# Nanobody substitutions against a flatworm transcription factor IIF subunit

The target is general transcription factor IIF subunit 2 from Platyhelminthes, possibly a single domain of it.

Target sequence: MRREREDVLQDLFKAFERHQYYTFKDLVNLTKQPANYLQEILKEIGVFNSRPPHQNMWELKPEYRHYKEASKD

Starting nanobody, numbered sequentially rather than by an antibody scheme: QVQLVESGGGLVQPGRSLRLSCAASGYTRRILYMAWYRQAPGKQRELVASIFLDNKTNYADSVKGRFTISRDNGKNTVYLQMNSLKPEDTAVYYCNVLAQIYWGQGTQVTVSS

Predicted structure:
């Protein structure tokens, strides 16, 4: 059952306050949303890493990163 | 759906100040990402400033030290204090929330003698 897009976006932003990288599986478990729907939303705000060191993990696009200084330091 | 009400634009002389406000309604949760963008004639829309719920801020280099973004977490309202305005700041200023999904209608800021 799809939740409102606004609520899913907010939950994703909230999750990325804590960690810079998440697997798709983690994000499905966190949001409880259908995979295709979640992927549509992630493509709007995130980037998928297909290579190491963060292979198969999503991160926020640069314009939405709000703690990358903390994660580096 | 989320509705954005912008205010505070106008015509001012160089060196003067304006304060923009944007209130977001129709969403009951606190909004994590709020931002101001601007678009001058013949130019692309650019980020001016952004602020997150914990008050972490980002500024375009062209406005650092002159503009201050702030928010009222109690009412999903974002502000832009624009000091030392220059003709180059002339643009339509847009409020943006929830990344690129919701935009205000824009408010004109004109800095001219």

All structures and outcomes here are computed, not measured, with each effect judged by comparing predicted interfaces.

## The binder's three loops

The first step changes binder Arg29 to Tyr and Leu32 to Ile in CDR1, and Leu98 to Pro and Ile101 to Phe in CDR3. The starting design has no reliable placement on the target, so the old residues have no known partners. Together the substitutions are predicted to be deleterious, and the variant is also unplaced. Only improvements are carried forward, so the start remains the parent, meaning the best design so far.

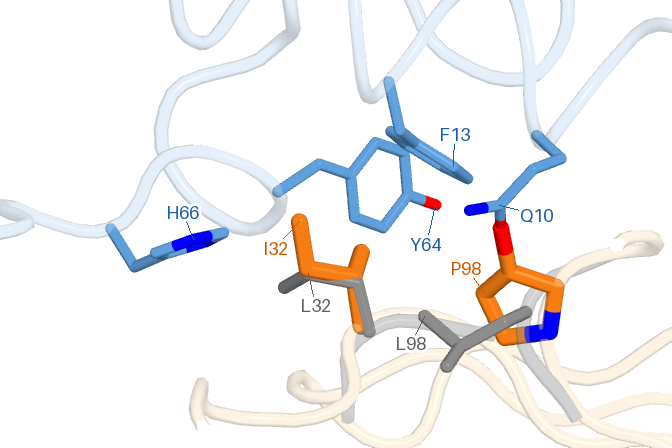
Leu32 to Ile and Leu98 to Pro near target Gln10, Phe13, Tyr64 and His66, with the old binder laid onto the new pose, old side chains gray, new ones orange and target residues blue. In every panel, a dashed line is a polar contact in that particular model; only those that persist from model to model count as bonds in the text.

Step 2 changes Lys56 to Tyr in CDR2, where the lysine has no assignable contact. The effect is predicted to be neutral. Trading a positive charge for an aromatic ring leaves the pose uncertain, and the parent is kept.

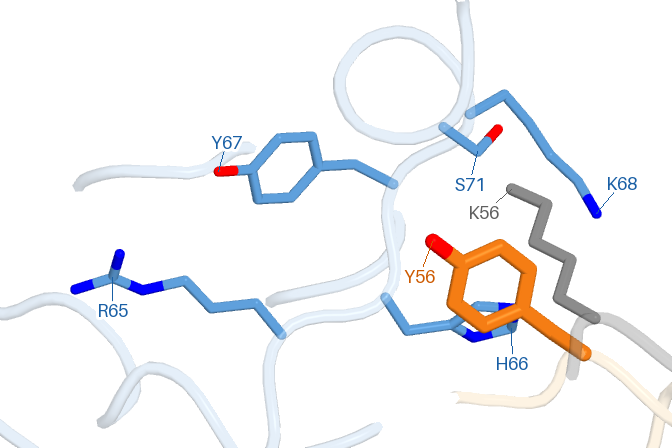
Lys56 to Tyr, with target Arg65, His66, Tyr67 and Lys68.

Step 3 changes Phe52 to Thr, another CDR2 residue without a known partner. Predicted affinity falls. The loop gives up a large hydrophobic surface, though without a trustworthy pose no particular contact can be blamed.

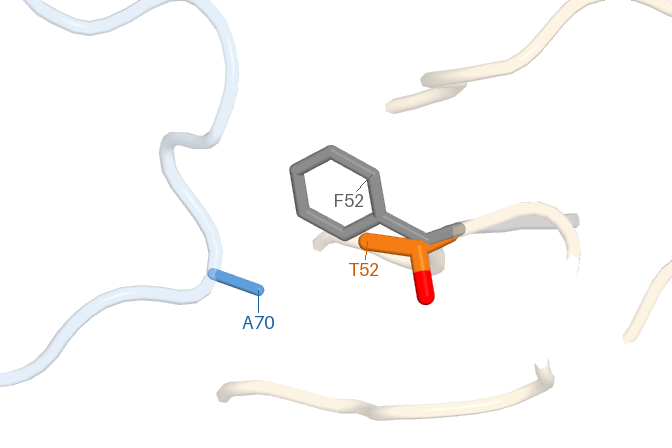
Phe52 to Thr near target Ala70, with the old binder laid onto the new pose.

Step 4 changes Asp54 to Ser in the same loop, again with no defined contact beforehand. Predicted binding is about the same. Removing this negative charge does not settle the binder on the target, and the substitution is not retained.

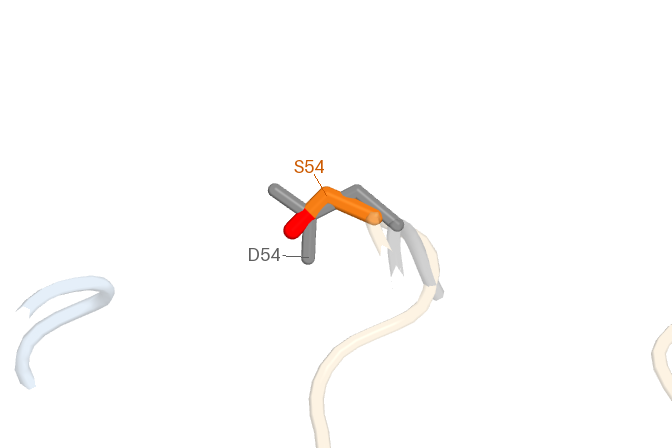
Asp54 to Ser, with no target residue close enough to be drawn.

## CDR1, positions 27 to 33

Step 5 changes Tyr27 to Asn, at a position whose partners are undetermined. The variant is a poorer predicted binder. Asparagine can form hydrogen bonds but lacks the ring's packing surface, a possible cost that the still uncertain pose cannot confirm.

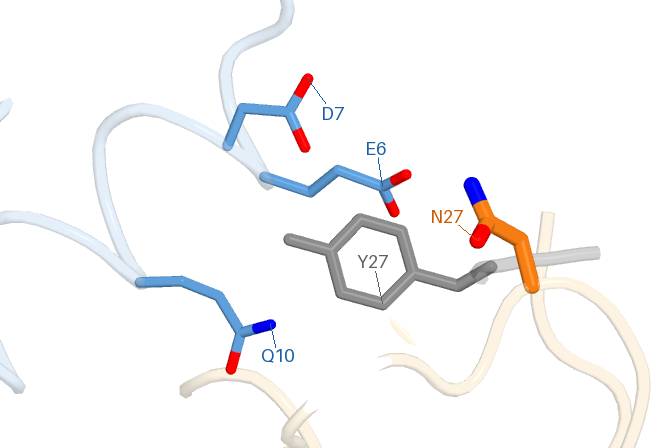
Tyr27 to Asn, with target Glu6, Asp7 and Gln10.

Step 6 combines Tyr27 to Ile and Arg29 to Ser with Phe52 to Gln in CDR2 and Ile101 to Val in CDR3, none of which has established contacts. It is inferior by the score. No dependable interface appears, and the loss cannot be divided among the substitutions.

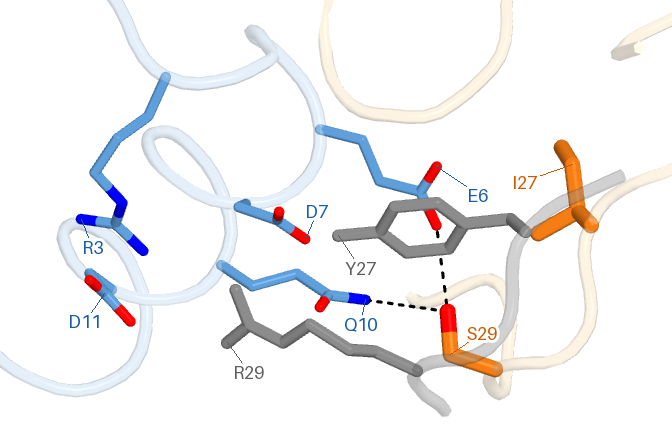
Arg29 to Ser and Tyr27 to Ile, with target Arg3, Glu6, Asp7, Gln10 and Asp11.

Step 7 changes Tyr33 to Ser, at the end of CDR1 and likewise without a known partner. This design is predicted to bind worse. It remains unplaced, so the result only suggests that the larger side chain is useful.

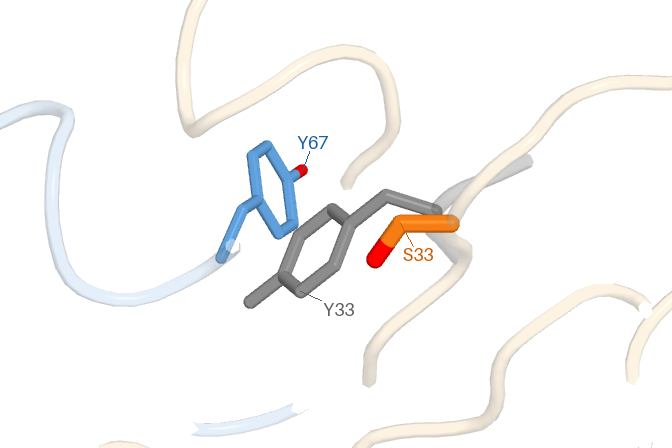
Tyr33 to Ser near target Tyr67, with the old binder laid onto the new pose.

Step 8 changes the neighbouring Leu32 to Ala, and the leucine too has no assignable contact. Predicted affinity rises sharply, and the variant becomes the parent. The binder now adopts a confident pose, in which a backbone hydrogen bond joins Ala32 to Gln10 on a target helix. Any residue has a backbone, so the likely advantage of alanine is its size: a methyl group may let CDR1 lie close against the helix where leucine crowds it.

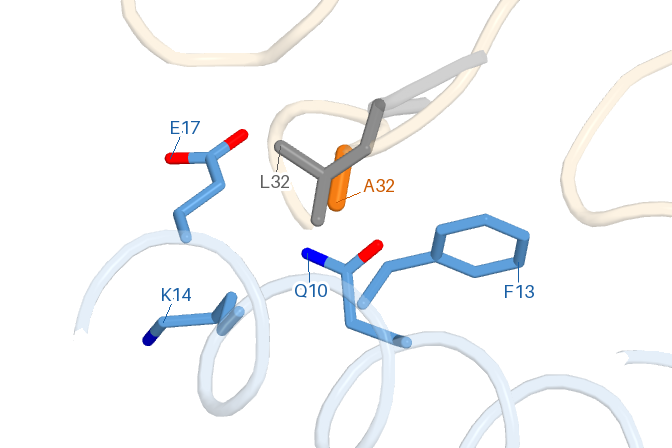
Leu32 to Ala, with target Gln10, Phe13, Lys14 and Glu17.

## The surface from target Glu6 to His66

Step 9 makes Thr28 to Lys and Tyr33 to Leu in CDR1, with Asp54 to Ser and Lys56 to Gly in CDR2. In the parent, Thr28 has no lasting contact and Tyr33 rests against target Phe13 and Tyr64. Asp54 lies near the similarly charged target Glu17, and Lys56 lies against target His66. The combination is predicted to be deleterious and is dropped.

Lys28 finds no partner, Leu33 keeps both aromatic neighbours, Ser54 hydrogen-bonds to target Glu17, and Gly56 only grazes target His66. Binder Phe52 and Leu98 gain some packing, but hydrogen bonds disappear from binder Tyr37, Leu53 and Asn58 to target Glu63, Glu17 and Arg65, respectively. The smaller side chains at 33 and 56 may support this edge of the interface less well, though neither is isolated.

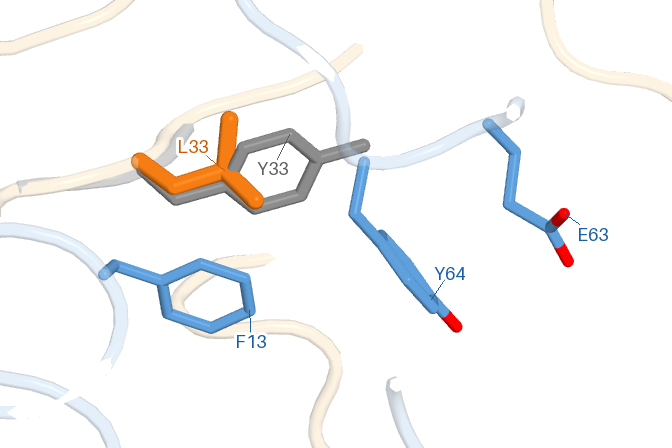
Tyr33 to Leu, with target Phe13, Glu63 and Tyr64.

Step 10 makes Arg29 to Ser, Phe52 to Arg, Gln100 to Arg and Ile101 to Ser. Arg29 forms salt bridges with target Asp7 and Asp11 and leans on Gln10, despite the nearby positive charges of target Arg3 and Lys14. Phe52 sits against target Tyr64, Arg65 and His66, while the two CDR3 residues make no persistent contact. The result is a much poorer predicted binder.

Ser29 only brushes target Gln10. Arg52 touches target Glu17 and His66 but leaves Tyr64 and Arg65, Arg100 reaches target Glu44, and Ser101 stays free. The lost salt bridges and aromatic packing probably outweigh these additions.

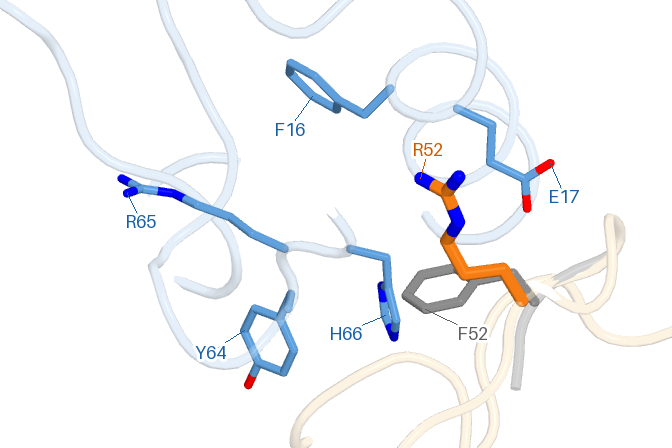
Phe52 to Arg, with target Phe16, Glu17, Tyr64, Arg65 and His66.

Step 11 makes Tyr27 to Ala, Arg29 to Lys, Ala32 to Leu and Asp54 to Asn. Tyr27 covers target Glu6 and Gln10 and hydrogen-bonds to Asp7. Arg29 bridges the two target aspartates, Ala32 makes its backbone bond to target Gln10, and Asp54 faces target Glu17. Predicted affinity falls steeply.

Ala27 loses touch with the target, and Lys29 pairs only with target Asp7. Leu32 keeps the backbone bond and presses on target Gln10, Phe13 and Lys14, while Asn54 hydrogen-bonds to target Glu17 and the His66 backbone. The pose shifts, creating contacts elsewhere but separating binder Tyr37 from target Glu63, and binder Leu53 from target Lys14 and Glu17. The added packing at 32 may therefore reflect crowding more than a good fit.

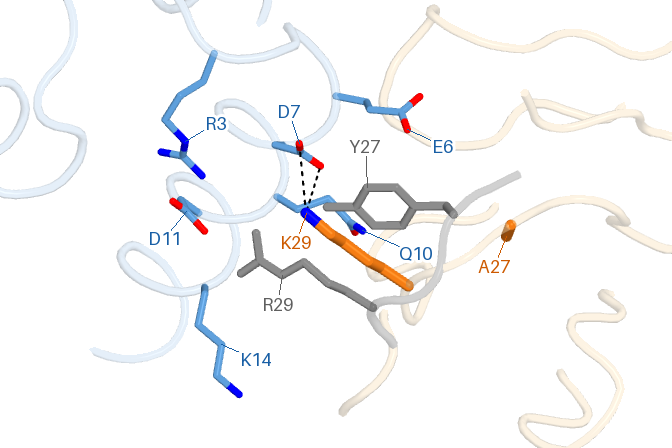
Arg29 to Lys and Tyr27 to Ala, with target Arg3, Glu6, Asp7, Gln10, Asp11 and Lys14.

Step 12 makes Tyr27 to Ile, Arg30 to Asn, Tyr33 to Ser and Phe52 to Asn. Arg30 has a backbone hydrogen bond to target Gln10, and the three rings cover target Glu6 and Gln10, Phe13 and Tyr64, and Tyr64 to His66, respectively. The variant is predicted to bind far worse and can no longer be placed reliably. Removing aromatic surface across both loops is a plausible cause, consistent with the single substitutions in steps 3, 5 and 7.

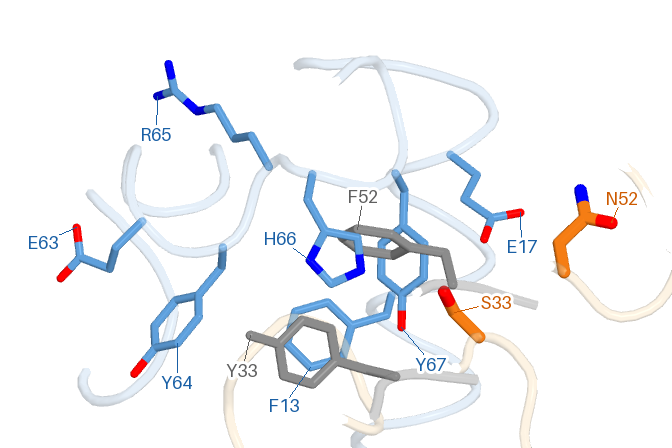
Tyr33 to Ser and Phe52 to Asn, with target Phe13, Glu17 and Glu63 to Tyr67.

Step 13 makes Tyr27 to Leu, Arg29 to Thr, Asp54 to Gly and Ile101 to Val. The first two residues engage the acidic stretch around target Asp7, Asp54 is close to target Glu17, and Ile101 has no regular partner. By the score, the design is greatly inferior.

Leu27 scarcely reaches target Gln10, and Thr29 hydrogen-bonds to that residue but forms no salt bridge. Gly54 bonds to target Glu17 through its backbone, Val101 meets target Leu9, and Ala32 gains packing. Binder Tyr37, Phe52 and Leu53 all lose contacts. As in steps 10 and 11, a weaker hold on the target aspartates may contribute.

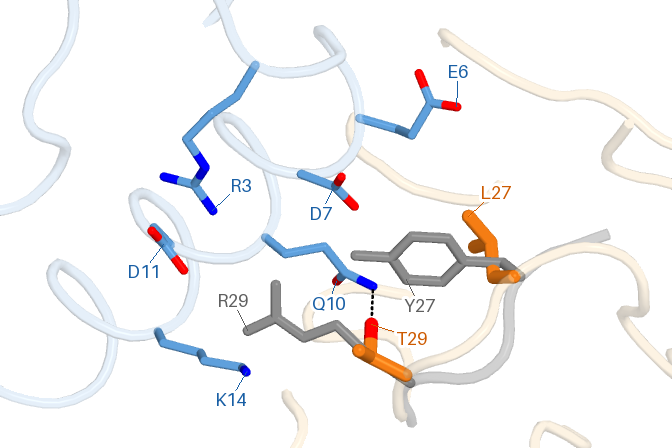
Arg29 to Thr and Tyr27 to Leu, with target Arg3, Glu6, Asp7, Gln10, Asp11 and Lys14.

Step 14 makes Ile31 to Leu in CDR1, with Asp54 to Ser, Lys56 to Tyr and Tyr59 to Gln in CDR2. Ile31 just grazes target Gln10, Asp54 sits by target Glu17, Lys56 rests on target His66, and Tyr59 has no lasting contact. The set is predicted to be beneficial, and all four substitutions pass into the new parent.

Ser54 replaces a likely repulsion with side-chain and backbone hydrogen bonds to target Glu17, and Tyr56 lays a ring against target His66. Leu31 and Gln59 remain peripheral, while Ala32 now also touches target Phe13. The changes at 54 and 56 offer the readiest explanation, but neither can be credited alone. Their neutrality in steps 2 and 4 may reflect the lack of a settled pose, and step 9 shows that Ser54 does not guarantee a gain.

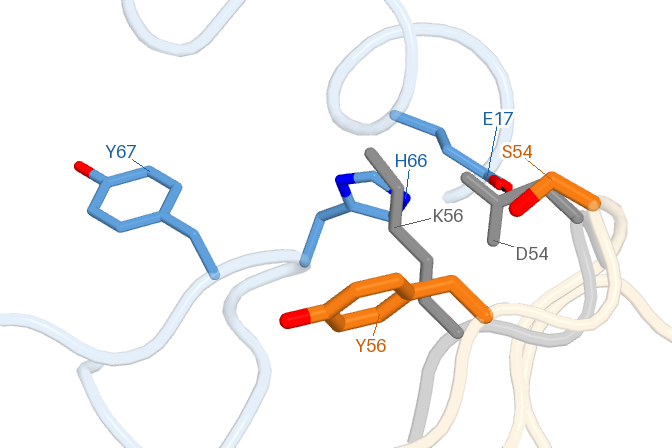
Lys56 to Tyr and Asp54 to Ser, with target Glu17, His66 and Tyr67.

## Around target Gln10, Phe13 and Tyr64

Step 15 changes Ala32 to Leu. The alanine has a backbone bond to target Gln10 and touches Phe13. Predicted affinity drops sharply, and the pose becomes uncertain. This single substitution mirrors step 8 and supports the inference that leucine is too bulky here, even with the altered CDR2.

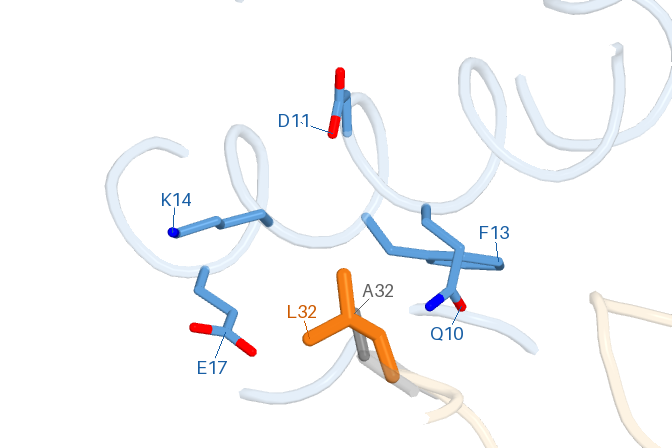
Ala32 to Leu, with target Gln10, Asp11, Phe13, Lys14 and Glu17.

Step 16 changes Tyr27 to Met. The tyrosine lies across target Glu6, Asp7 and Gln10 and hydrogen-bonds to Asp7. The substitution is predicted to be strongly deleterious. Met27 still touches target Glu6 and Gln10 but loses Asp7. Binder Arg29, Ala99 and Gln100 pick up contacts, yet Ala99 leaves target Phe13 and Tyr64, and binder Tyr37 loses its bond to target Glu63. Tyrosine probably steadies the whole pose by combining a rigid ring with a hydroxyl, which no replacement tried here does.

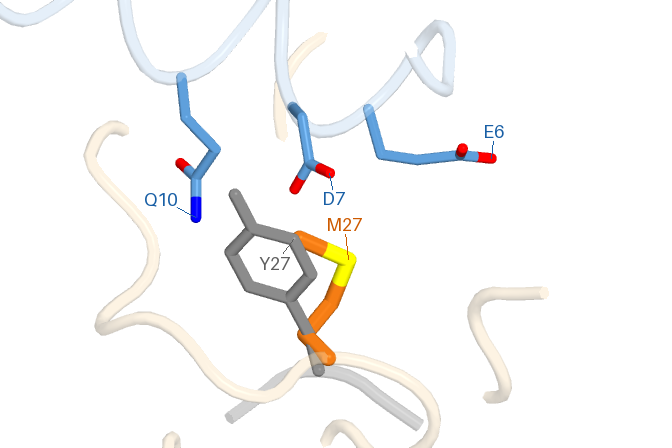
Tyr27 to Met, with target Glu6, Asp7 and Gln10.

Step 17 makes Ala32 to Pro, Tyr33 to Leu, Phe52 to Tyr and Tyr56 to Arg. Ala32 contacts target Gln10 and Phe13, while Tyr33 lies on target Phe13 and Tyr64 and hydrogen-bonds to the Glu63 backbone. Phe52 spans target Tyr64 to His66, and Tyr56 also meets His66. The variant is a far poorer predicted binder, with no reliable placement. Proline constrains the backbone and lacks an amide hydrogen, and leucine lacks a hydroxyl, so either could disrupt CDR1 bonding. The CDR2 changes may also contribute.

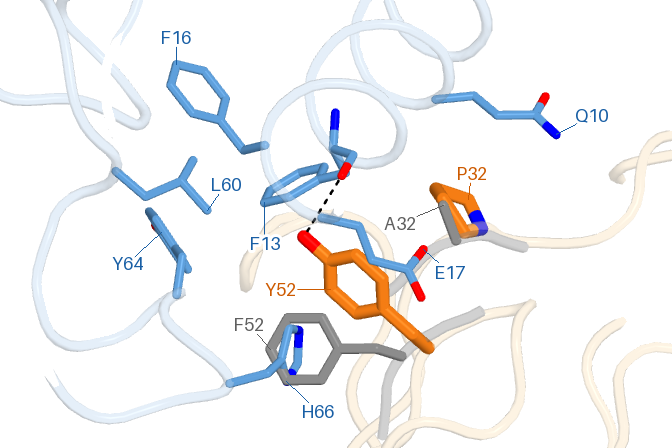
Phe52 to Tyr and Ala32 to Pro, with target Gln10, Phe13, Glu17, Tyr64 and His66.

Step 18 makes Phe52 to Pro, Leu53 to Phe, Asn58 to Gly and Ala99 to Arg. Phe52 covers target Tyr64 to His66, and Leu53 rests on target Lys14 with a backbone bond to Glu17. Asn58 hydrogen-bonds to the backbone of target Arg65, and Ala99 in CDR3 nestles against target Phe13 and Tyr64. The design is predicted to bind much worse, and its pose is unresolved. Distortion of CDR2 and a long charged side chain in alanine's space are both plausible causes, and this step cannot separate them.

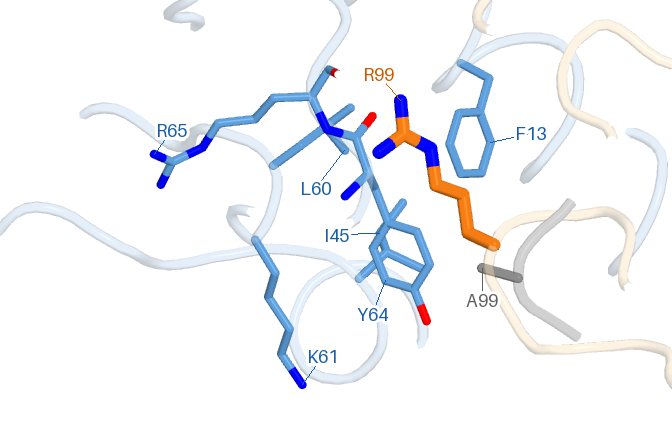
Ala99 to Arg near target Phe13, Ile45, Leu60, Tyr64 and Arg65, with the variant laid onto the earlier design's pose.

Step 19 changes Leu31 to Lys, where the leucine makes only slight contact with target Gln10. Predicted affinity falls greatly, and the binder loses its defined placement. So small a contact does not explain the loss. A hydrophobic residue here may help hold CDR1 in shape.

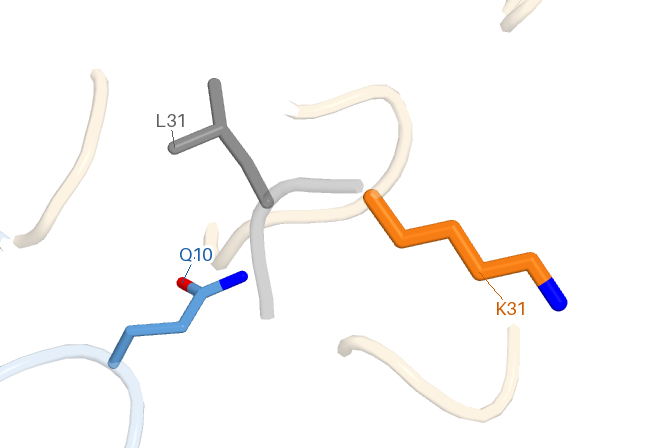
Leu31 to Lys, with target Gln10.

## The assembled interface

The best design is the product of step 14, which carries Ile31 to Leu, Leu32 to Ala, Asp54 to Ser, Lys56 to Tyr and Tyr59 to Gln. It has a confident modelled interface and is a far better predicted binder than the start.

Final sequence: QVQLVESGGGLVQPGRSLRLSCAASGYTRRLAYMAWYRQAPGKQRELVASIFLSNYTNQADSVKGRFTISRDNGKNTVYLQMNSLKPEDTAVYYCNVLAQIYWGQGTQVTVSS

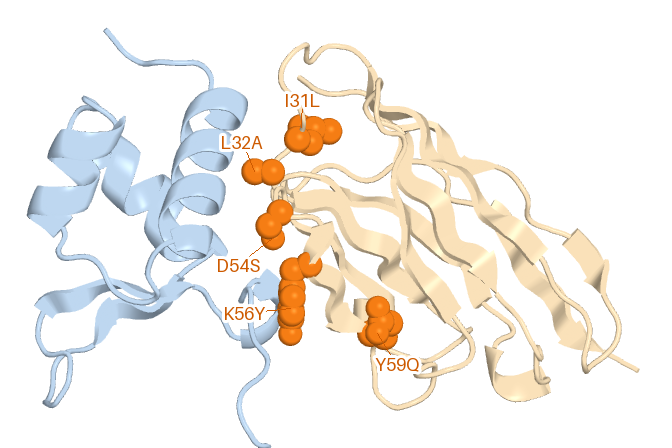
The whole final complex, with the target pale blue, the binder pale orange and the side chains that differ from the start as orange spheres.

Along the target helix from Glu6 to Glu17, the predictions favor a close-fitting CDR1. Single substitutions give the clearest support to a small alanine at binder position 32, a tyrosine at 27 for packing and bonding to target Asp7, and a nonpolar residue at 31. Arginine at 29 suits target Asp7 and Asp11, although it was only ever replaced in combination. Binder Leu98 adds packing on target Glu6, Leu9 and Gln10.

Around target Phe13 and Glu63 to His66, the predictions favor rings at binder positions 33 and 52 and, less certainly, Tyr56 and a small Ala99. Framework Tyr37 and Leu47 meet target Glu63, and binder Asn58 bonds to the backbone of target Arg65. Beside target Lys14 and Glu17, the favored design has Leu53 and an uncharged hydrogen-bond donor, serine, at 54.

The predictions disfavor leucine at 32, lysine at 31 and loss of the ring at 27, 33 or 52. With weaker evidence, they also argue against proline at 32 or 52, arginine at 99, a short side chain at 29 and an acid facing target Glu17.